Q: The target is a Roadblock/LAMTOR2 domain-containing protein from Capnocytophaga.

Target sequence: MTSTNEKLTASQLQLMLDAHCQDMKANMPGFLFYGILSCADGYILSRASANAEASRIIEQGSAFHLTIVNQVKMVVESNKELGNLELDYILIETSKITFMLMISALGKFFSITALDRAKANMGISRALLYKCKAEFGTMLDDFF

Starting minibinder: SITEEELRREIAAVRDRLARGDFSPEAFEEMKSFLLRRLKAVMPDPNASEAKRGYWDLLIIVEQYEAAWRAAEAARQ

Predicted complex (target, then binder):
Amino acid sequence: MTSTNEKLTASQLQLMLDAHCQDMKANMPGFLFYGILSCADGYILSRASANAEASRIIEQGSAFHLTIVNQVKMVVESNKELGNLELDYILIETSKITFMLMISALGKFFSITALDRAKANMGISRALLYKCKAEFGTMLDDFF
Amino acid sequence: SITEEELRREIAAVRDRLARGDFSPEAFEEMKSFLLRRLKAVMPDPNASEAKRGYWDLLIIVEQYEAAWRAAEAARQ
Repeated sequence: MTSTNEKLTASQLQLMLDAHCQDMKANMPGFLFYGILSCADGYILSRASANAEASRIIEQGSAFHLTIVNQVKMVVESNKELGNLELDYILIETSKITFMLMISALGKFFSITALDRAKANMGISRALLYKCKAEFGTMLDDFF
Repeated sequence: SITEEELRREIAAVRDRLARGDFSPEAFEEMKSFLLRRLKAVMPDPNASEAKRGYWDLLIIVEQYEAAWRAAEAARQ
């Protein structure tokens, strides 16, 4: 229900982000957590989690994910030999949890996705994340 | 960067305008533009989490006041 003709208000953006996080919760196989964070300090703009324990564990580790995003972005963007590379996303596969860290076009925001590896569907999850990056990543970069 | 005292003062100024009923299209636009400008300025600052929350929450509050005011104005027509 997003208006394409009018400037977003902060209230509309907050509602859209909250609804988006709930949609990710509803549609990602193996869903544990999804959050949208500032690359500057890990400030969480919106989140959804499977339960309070998943939220607590992932949010406690958000500083770690922030560090990974910023360092990998710096390394990728400093590589001049292959032209102007831009970091797209980072996949971290552990024995039990799959993390996906996706970065907005201007690098101001990133998302953390955590999935139960045994239940995850990477094709579905990646497709959902790319659709959302195109829509919300640009919107966040432009709003802020 | 913004100090804690500056943040508190700026938040209070907007809250005081709302409390006085300083309601007009111009007043709401001034408050929203000010808060959005401050929010954009602090968003890249890694040490400004409190300011980000404060400006964001207050911007939403101003928008809620504006919506209520516009509804009341429309009803008077």

A: None of these binders has been made or assayed, so all structures and binding effects are computed predictions.

Q: What does M43F do in the binder's second helix?

A: It is predicted to be tolerated, with no real change. Methionine lies against the target's F109 and F144, and phenylalanine keeps both while also reaching the target's S38. The extra contact brings no clear benefit, so M43 stays.

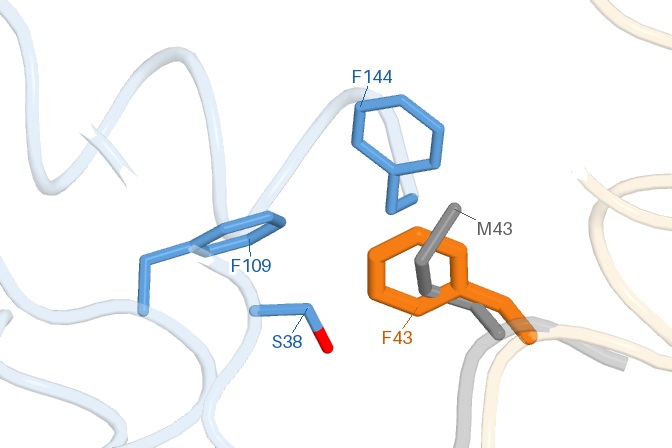
M43F beside target S38, F109 and F144, with the old side chain gray, the new one orange and target residues blue. Throughout, dashed lines are the polar contacts of just the one model drawn; the text follows the consensus of the predictions, so the two can differ.

Q: And E63I, in the third helix?

A: That replacement is predicted to be damaging. The glutamate rests against the target's T9 and A10, hydrogen bonding to the backbone of A10 and S11 and to the S11 side chain. Isoleucine cannot make those bonds, which may be why the variant has no reliable placement.

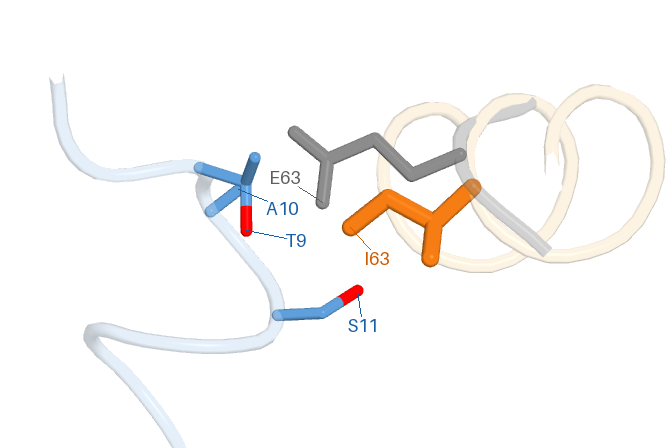
E63I laid onto the earlier design's pose, with target T9, A10 and S11.

Q: How does K40Y fare in the second helix?

A: The predicted effect is damaging. Lysine contacts the target's F144, presumably through its hydrocarbon stem. Tyrosine might be too bulky there, though its position is too uncertain to tell.

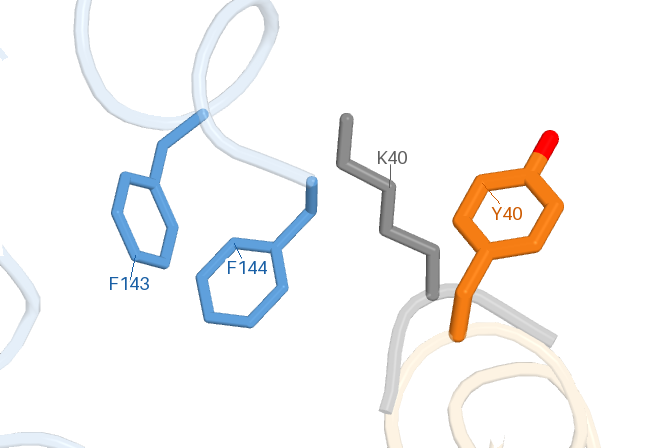
K40Y with target F143 and F144.

Q: What about K52R/E63D?

A: Together they are predicted to be damaging, and the binding mode becomes unclear. The binder's K52, in the third helix, forms a salt bridge with target D41 and leans on target Y43. Both replacements preserve charge but alter reach, and this step cannot separate their effects.

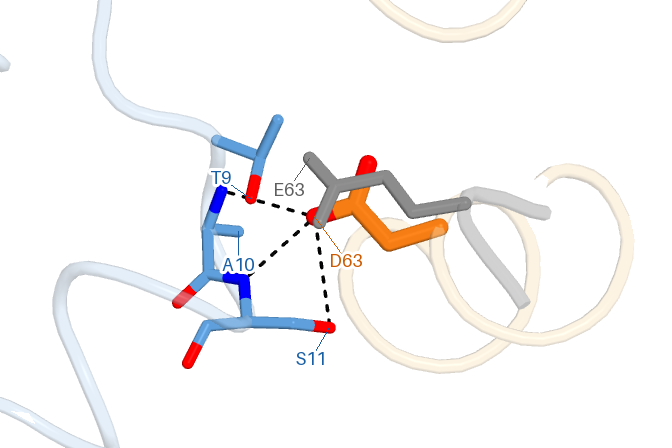
E63D with target T9, A10 and S11.

Q: What happens with R53P?

A: It is expected to be damaging. Arginine lies against the target's Y43, while the proline variant cannot be placed with confidence. Proline lacks a backbone amide hydrogen, so it may disturb the third helix as well as give up that contact.

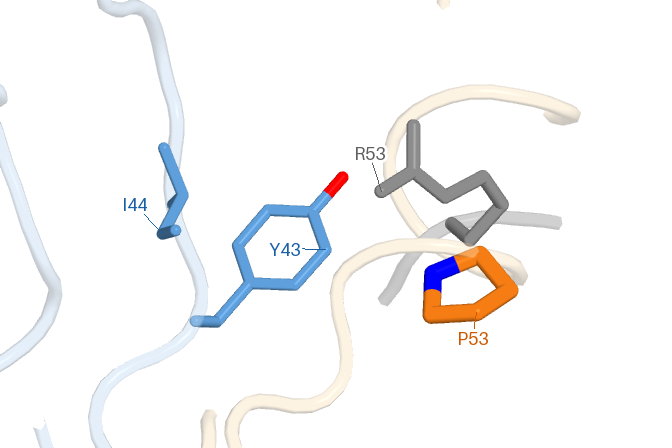
R53P overlaid on the earlier design's pose, with target Y43 and I44.

Q: And L59F/E63T, both in the third helix?

A: This pair is predicted to be damaging, with no dependable bound arrangement. Leucine touches the target's small A10, where phenylalanine may fit poorly, and threonine is probably too short for the glutamate's hydrogen bonds. Either could be responsible.

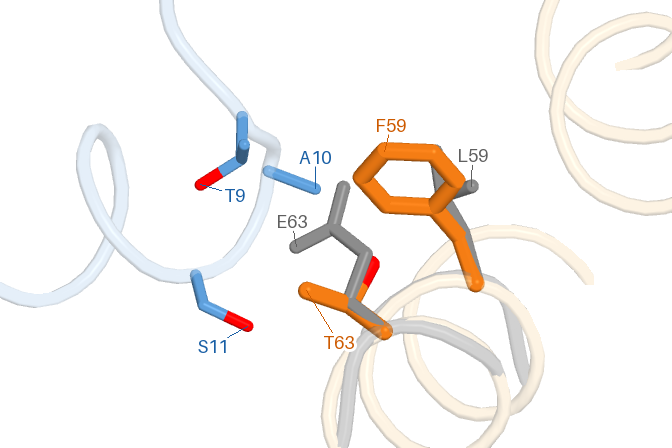
L59F/E63T overlaid on the earlier design's pose, with target T9, A10 and S11.

Q: What does L59Y do alone?

A: It is also predicted to be damaging, leaving the starting sequence as the best design so far. The tyrosine's contacts are uncertain, but the space beside target A10 may suit leucine better than a large ring.

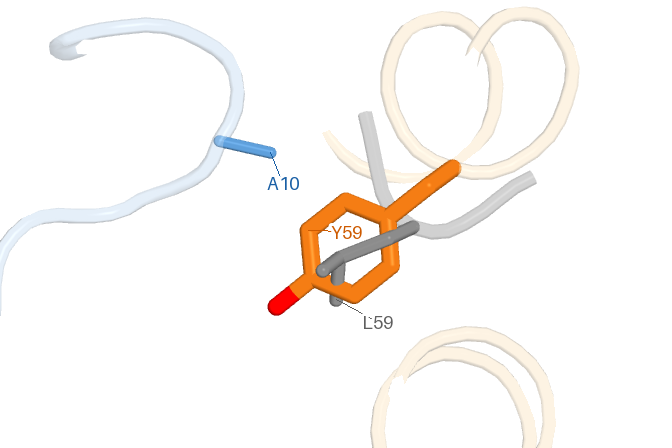
L59Y with target A10.

Q: What about P46T, in the loop between the second and third helices?

A: This is predicted to be advantageous and is carried forward. Threonine, like proline, only grazes the target's A40 and D41. However, the binder's nearby A48 and S49 gain backbone hydrogen bonds to D41. Removing the rigid proline plausibly lets the loop settle around that carboxylate.

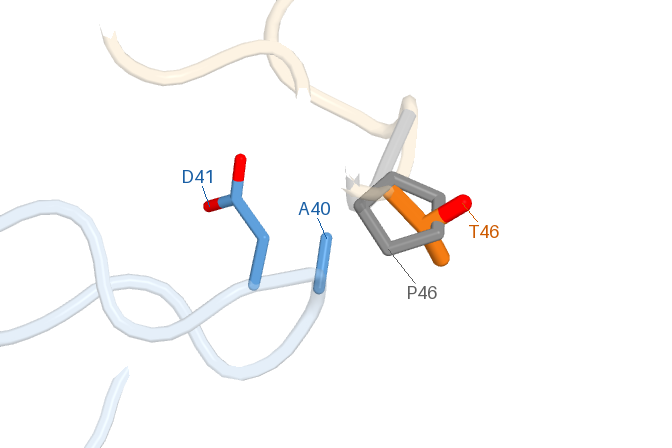
P46T with target A40 and D41.

Q: On that background, how does M43F/D45Y do?

A: The combination is predicted to be damaging. Phenylalanine again adds target S38 to methionine's contacts, while the loop tyrosine, like the aspartate before it, hardly meets target A40 and D41. These contacts do not explain the decline, and neither replacement is kept.

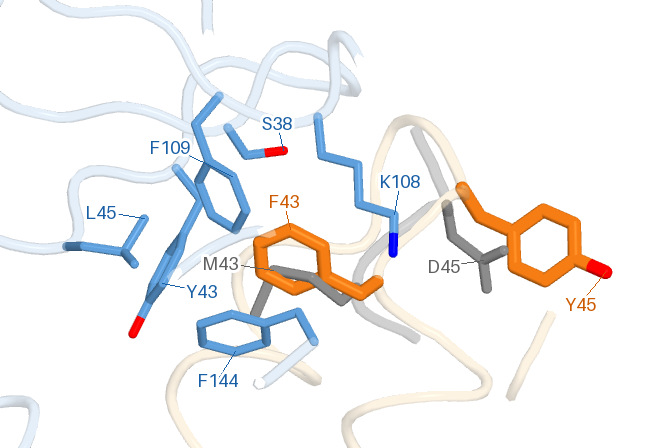
M43F/D45Y with target S38, Y43, L45, K108, F109 and F144.

Q: And K52R by itself?

A: The prediction is that it is severely damaging. Arginine keeps the positive charge, yet no convincing complex emerges. Lysine's fit against target D41 and Y43 seems to depend on shape as well as charge.

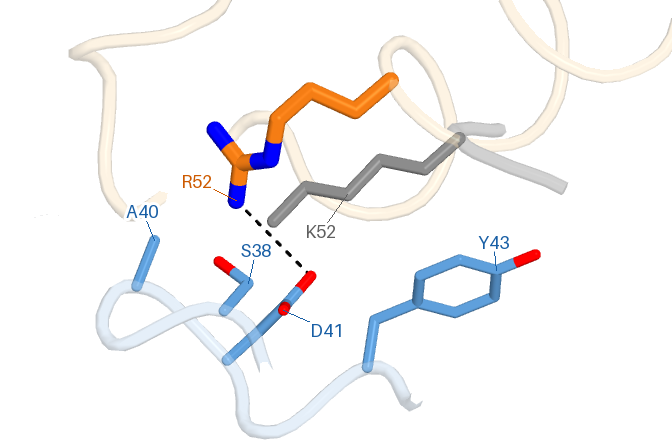
K52R with target S38, A40, D41 and Y43.

Q: What comes of E63K?

A: Reversing this charge is predicted to be highly damaging, and leaves the placement in doubt. The target's A10 and S11 begin a helix, where exposed backbone amides generally welcome a negative hydrogen bond acceptor. Lysine cannot take over that role from glutamate.

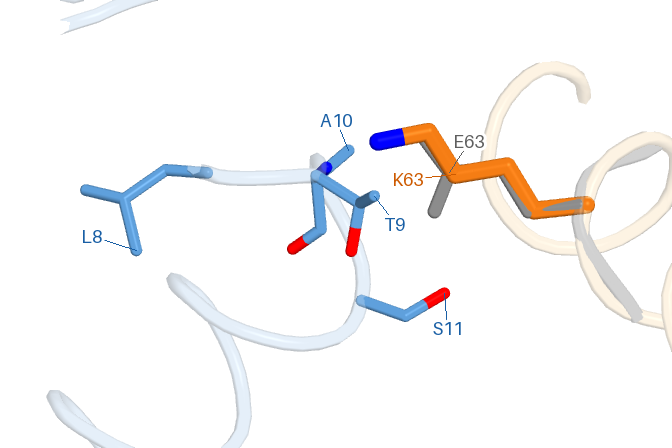
E63K laid onto the earlier design's pose, with target L8, T9, A10 and S11.

Q: How about K52W?

A: Tryptophan is predicted to be very damaging, and its contacts cannot be read reliably. Its ring could in principle meet target Y43, but it has no charge to replace lysine's salt bridge with target D41.

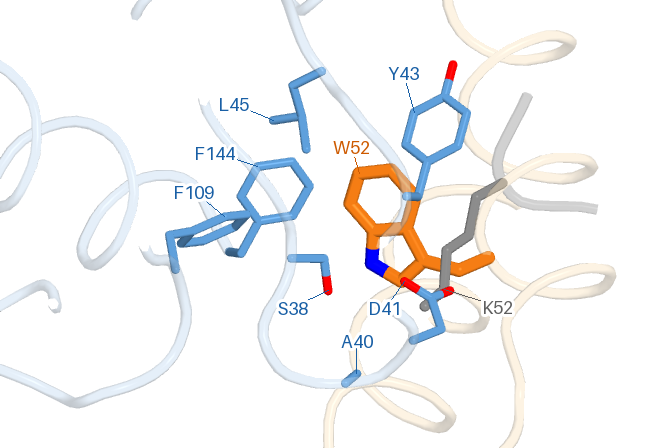
K52W with target residues including D41, Y43 and F144.

Q: What does K40I do?

A: It is predicted to be advantageous, and joins P46T in the best design so far. Before this step, the lysine only brushes the target's F143 and F144; isoleucine sits against F144. A compact hydrophobic group seems to suit that ring better than lysine or tyrosine. The gain comes even though the binder's W56 loses contact with target A10 and F143.

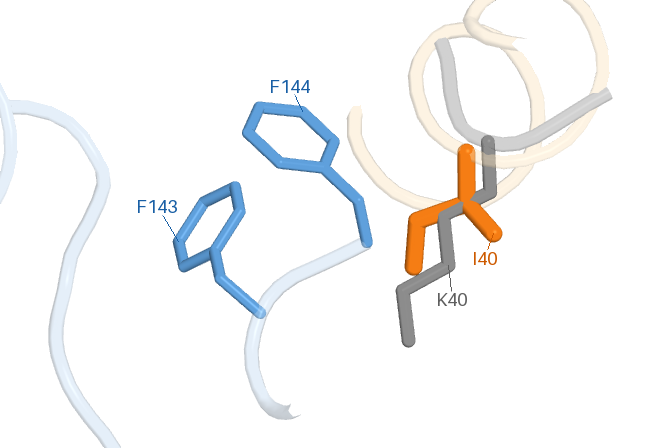
K40I with target F143 and F144.

Q: And K52Y?

A: A strongly damaging effect is predicted, with no trustworthy binding geometry. Tyrosine can donate a hydrogen bond, but its neutral, rigid side chain is probably a poor substitute for lysine beside target D41.

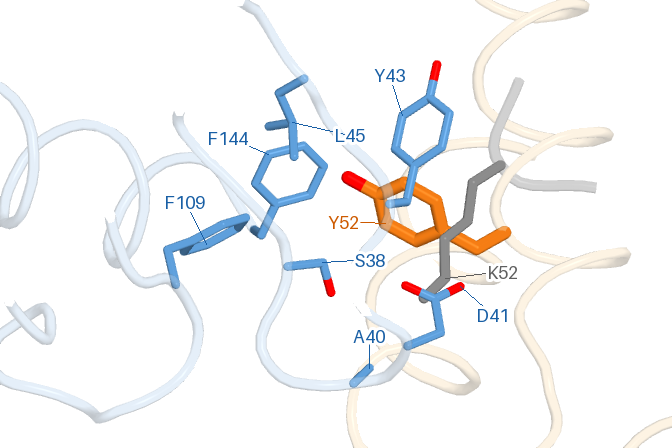
K52Y with target residues including D41, Y43 and F144.

Q: What about L36R, in the second helix?

A: This replacement is predicted to be advantageous and is kept. Arginine preserves leucine's contact with target F143, adds contact with target K7, and hydrogen bonds to the backbone of target L8. Its long stem apparently does the leucine's job while its tip reaches a new polar partner.

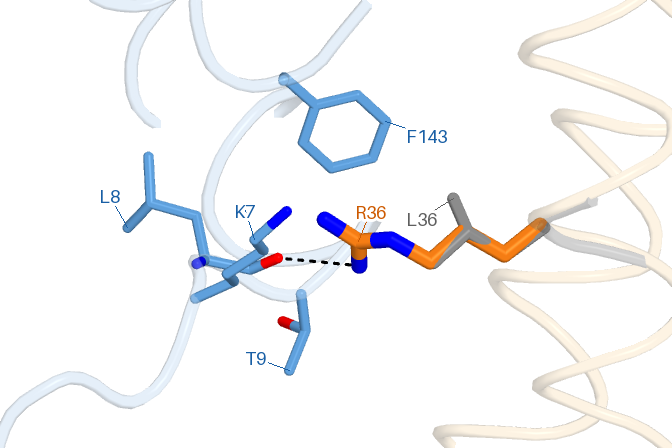
L36R with target K7, L8, T9 and F143.

Q: How does E4P/Y65H turn out?

A: The pair is predicted to be advantageous, so both are carried forward. Binder positions 4 and 65, in the first and third helices, make no lasting contact with the target before or after. The contacts therefore offer no explanation, and neither replacement can be credited alone.

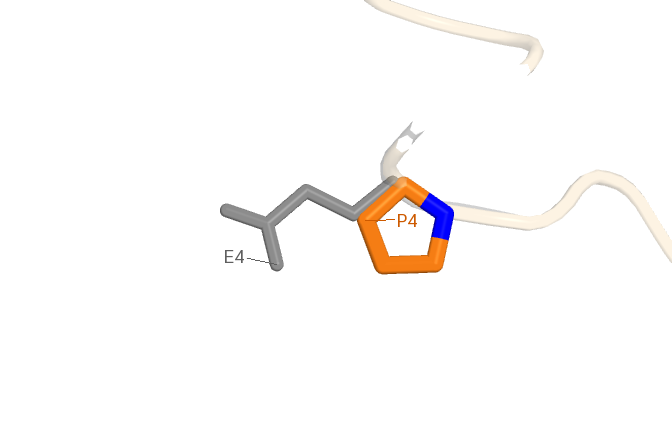
E4P, with no target residue close enough to be drawn.

Q: What happens with K52H?

A: It is predicted to be severely damaging, and the binder's position becomes uncertain. Histidine is shorter than lysine and mostly neutral, so it is unlikely to sustain the salt bridge to target D41.

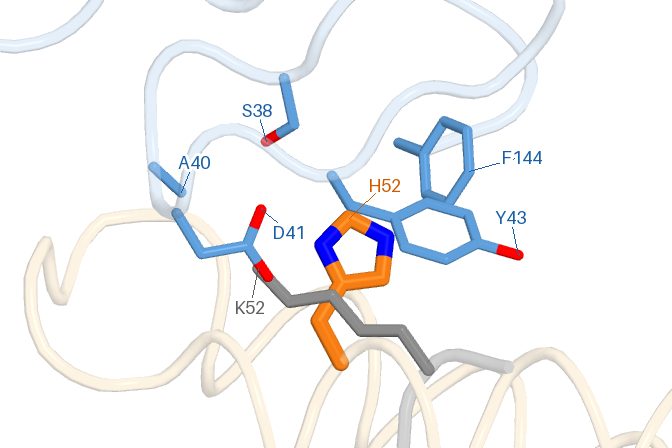
K52H with target S38, A40, D41, Y43 and F144.

Q: What does M43F do in the best design so far?

A: Here it is predicted to be highly damaging, although it is tolerated in the starting sequence. Phenylalanine still adds target S38 to F109 and F144, but other contacts shift. The binder's R36 moves its hydrogen bond from the backbone of target L8 to that of F143, and the binder's W56 trades target L17 and L45 for A10 and F143. The ring may push this interface out of a better arrangement, so M43 stays.

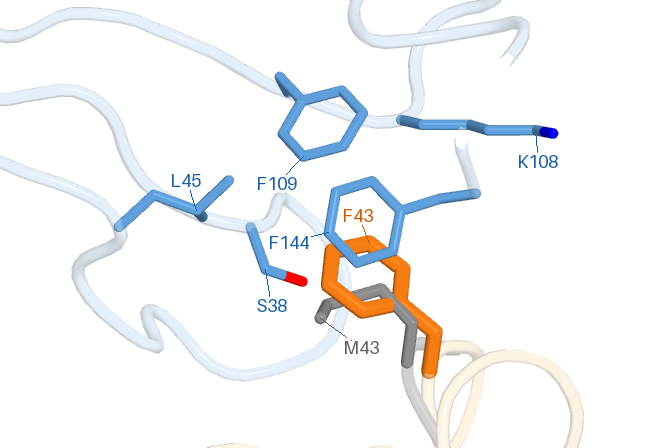
M43F with target S38, L45, K108, F109 and F144.

Q: And R36L/K52R?

A: This step is predicted to be very damaging, with no well-defined complex. Leucine cannot make arginine's hydrogen bond to target L8, though it removes a positive charge near target K7. K52R is already strongly unfavorable alone, so the share owed to R36L is unknown.

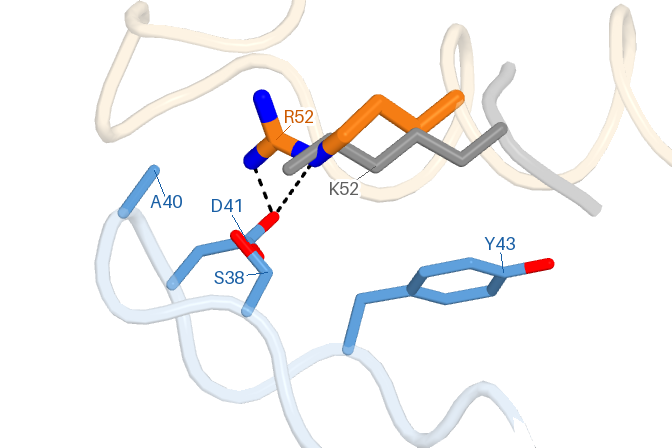
K52R with target S38, A40, D41 and Y43.

Q: Which design is best overall?

A: The one carrying E4P/L36R/K40I/P46T/Y65H, which is predicted to be far better than the start and has a confidently modelled interface.

Its sequence: SITPEELRREIAAVRDRLARGDFSPEAFEEMKSFLRRRLIAVMPDTNASEAKRGYWDLLIIVEQHEAAWRAAEAARQ

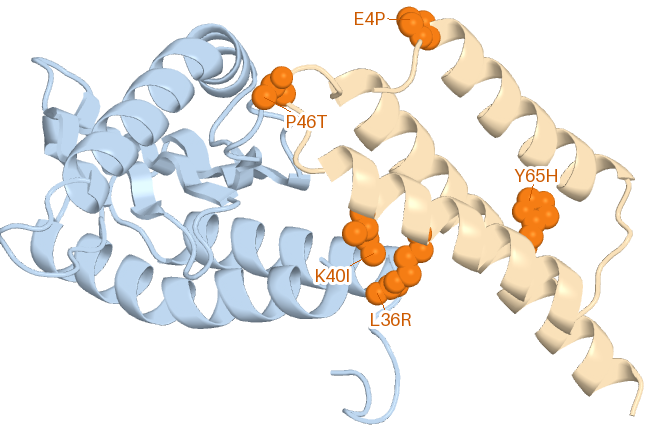
The whole final complex, with the target pale blue, the binder pale orange and side chains that differ from the start as orange spheres.

Q: What does this target want from a binder?

A: The predictions favor a hydrophobic center flanked by precise polar contacts. The binder's L39, I40 and M43 gather around target F144, with compact isoleucine favored at 40 and flexible methionine at 43. The binder's W56 covers target L13, L17, L45 and F144 and hydrogen bonds to Q14, while its L59 and I60 meet target A10. L39, W56 and I60 are never varied, so their importance is inferred from contacts alone.

On one flank, target D41 is best served by lysine at binder position 52 and by backbone hydrogen bonds from the binder's A48 and S49, which appear with threonine at 46. Next to these, the binder's R53 rests on target Y43. On the other flank, glutamate at binder position 63 caps the target helix at A10 and S11, and arginine at 36 links target F143 with the backbone of L8.

The predictions argue against replacing K52, even with arginine, and against losing the glutamate at 63. They also disfavor proline at 53, tyrosine at 40 or 59, and phenylalanine at 43 once the other replacements are in place.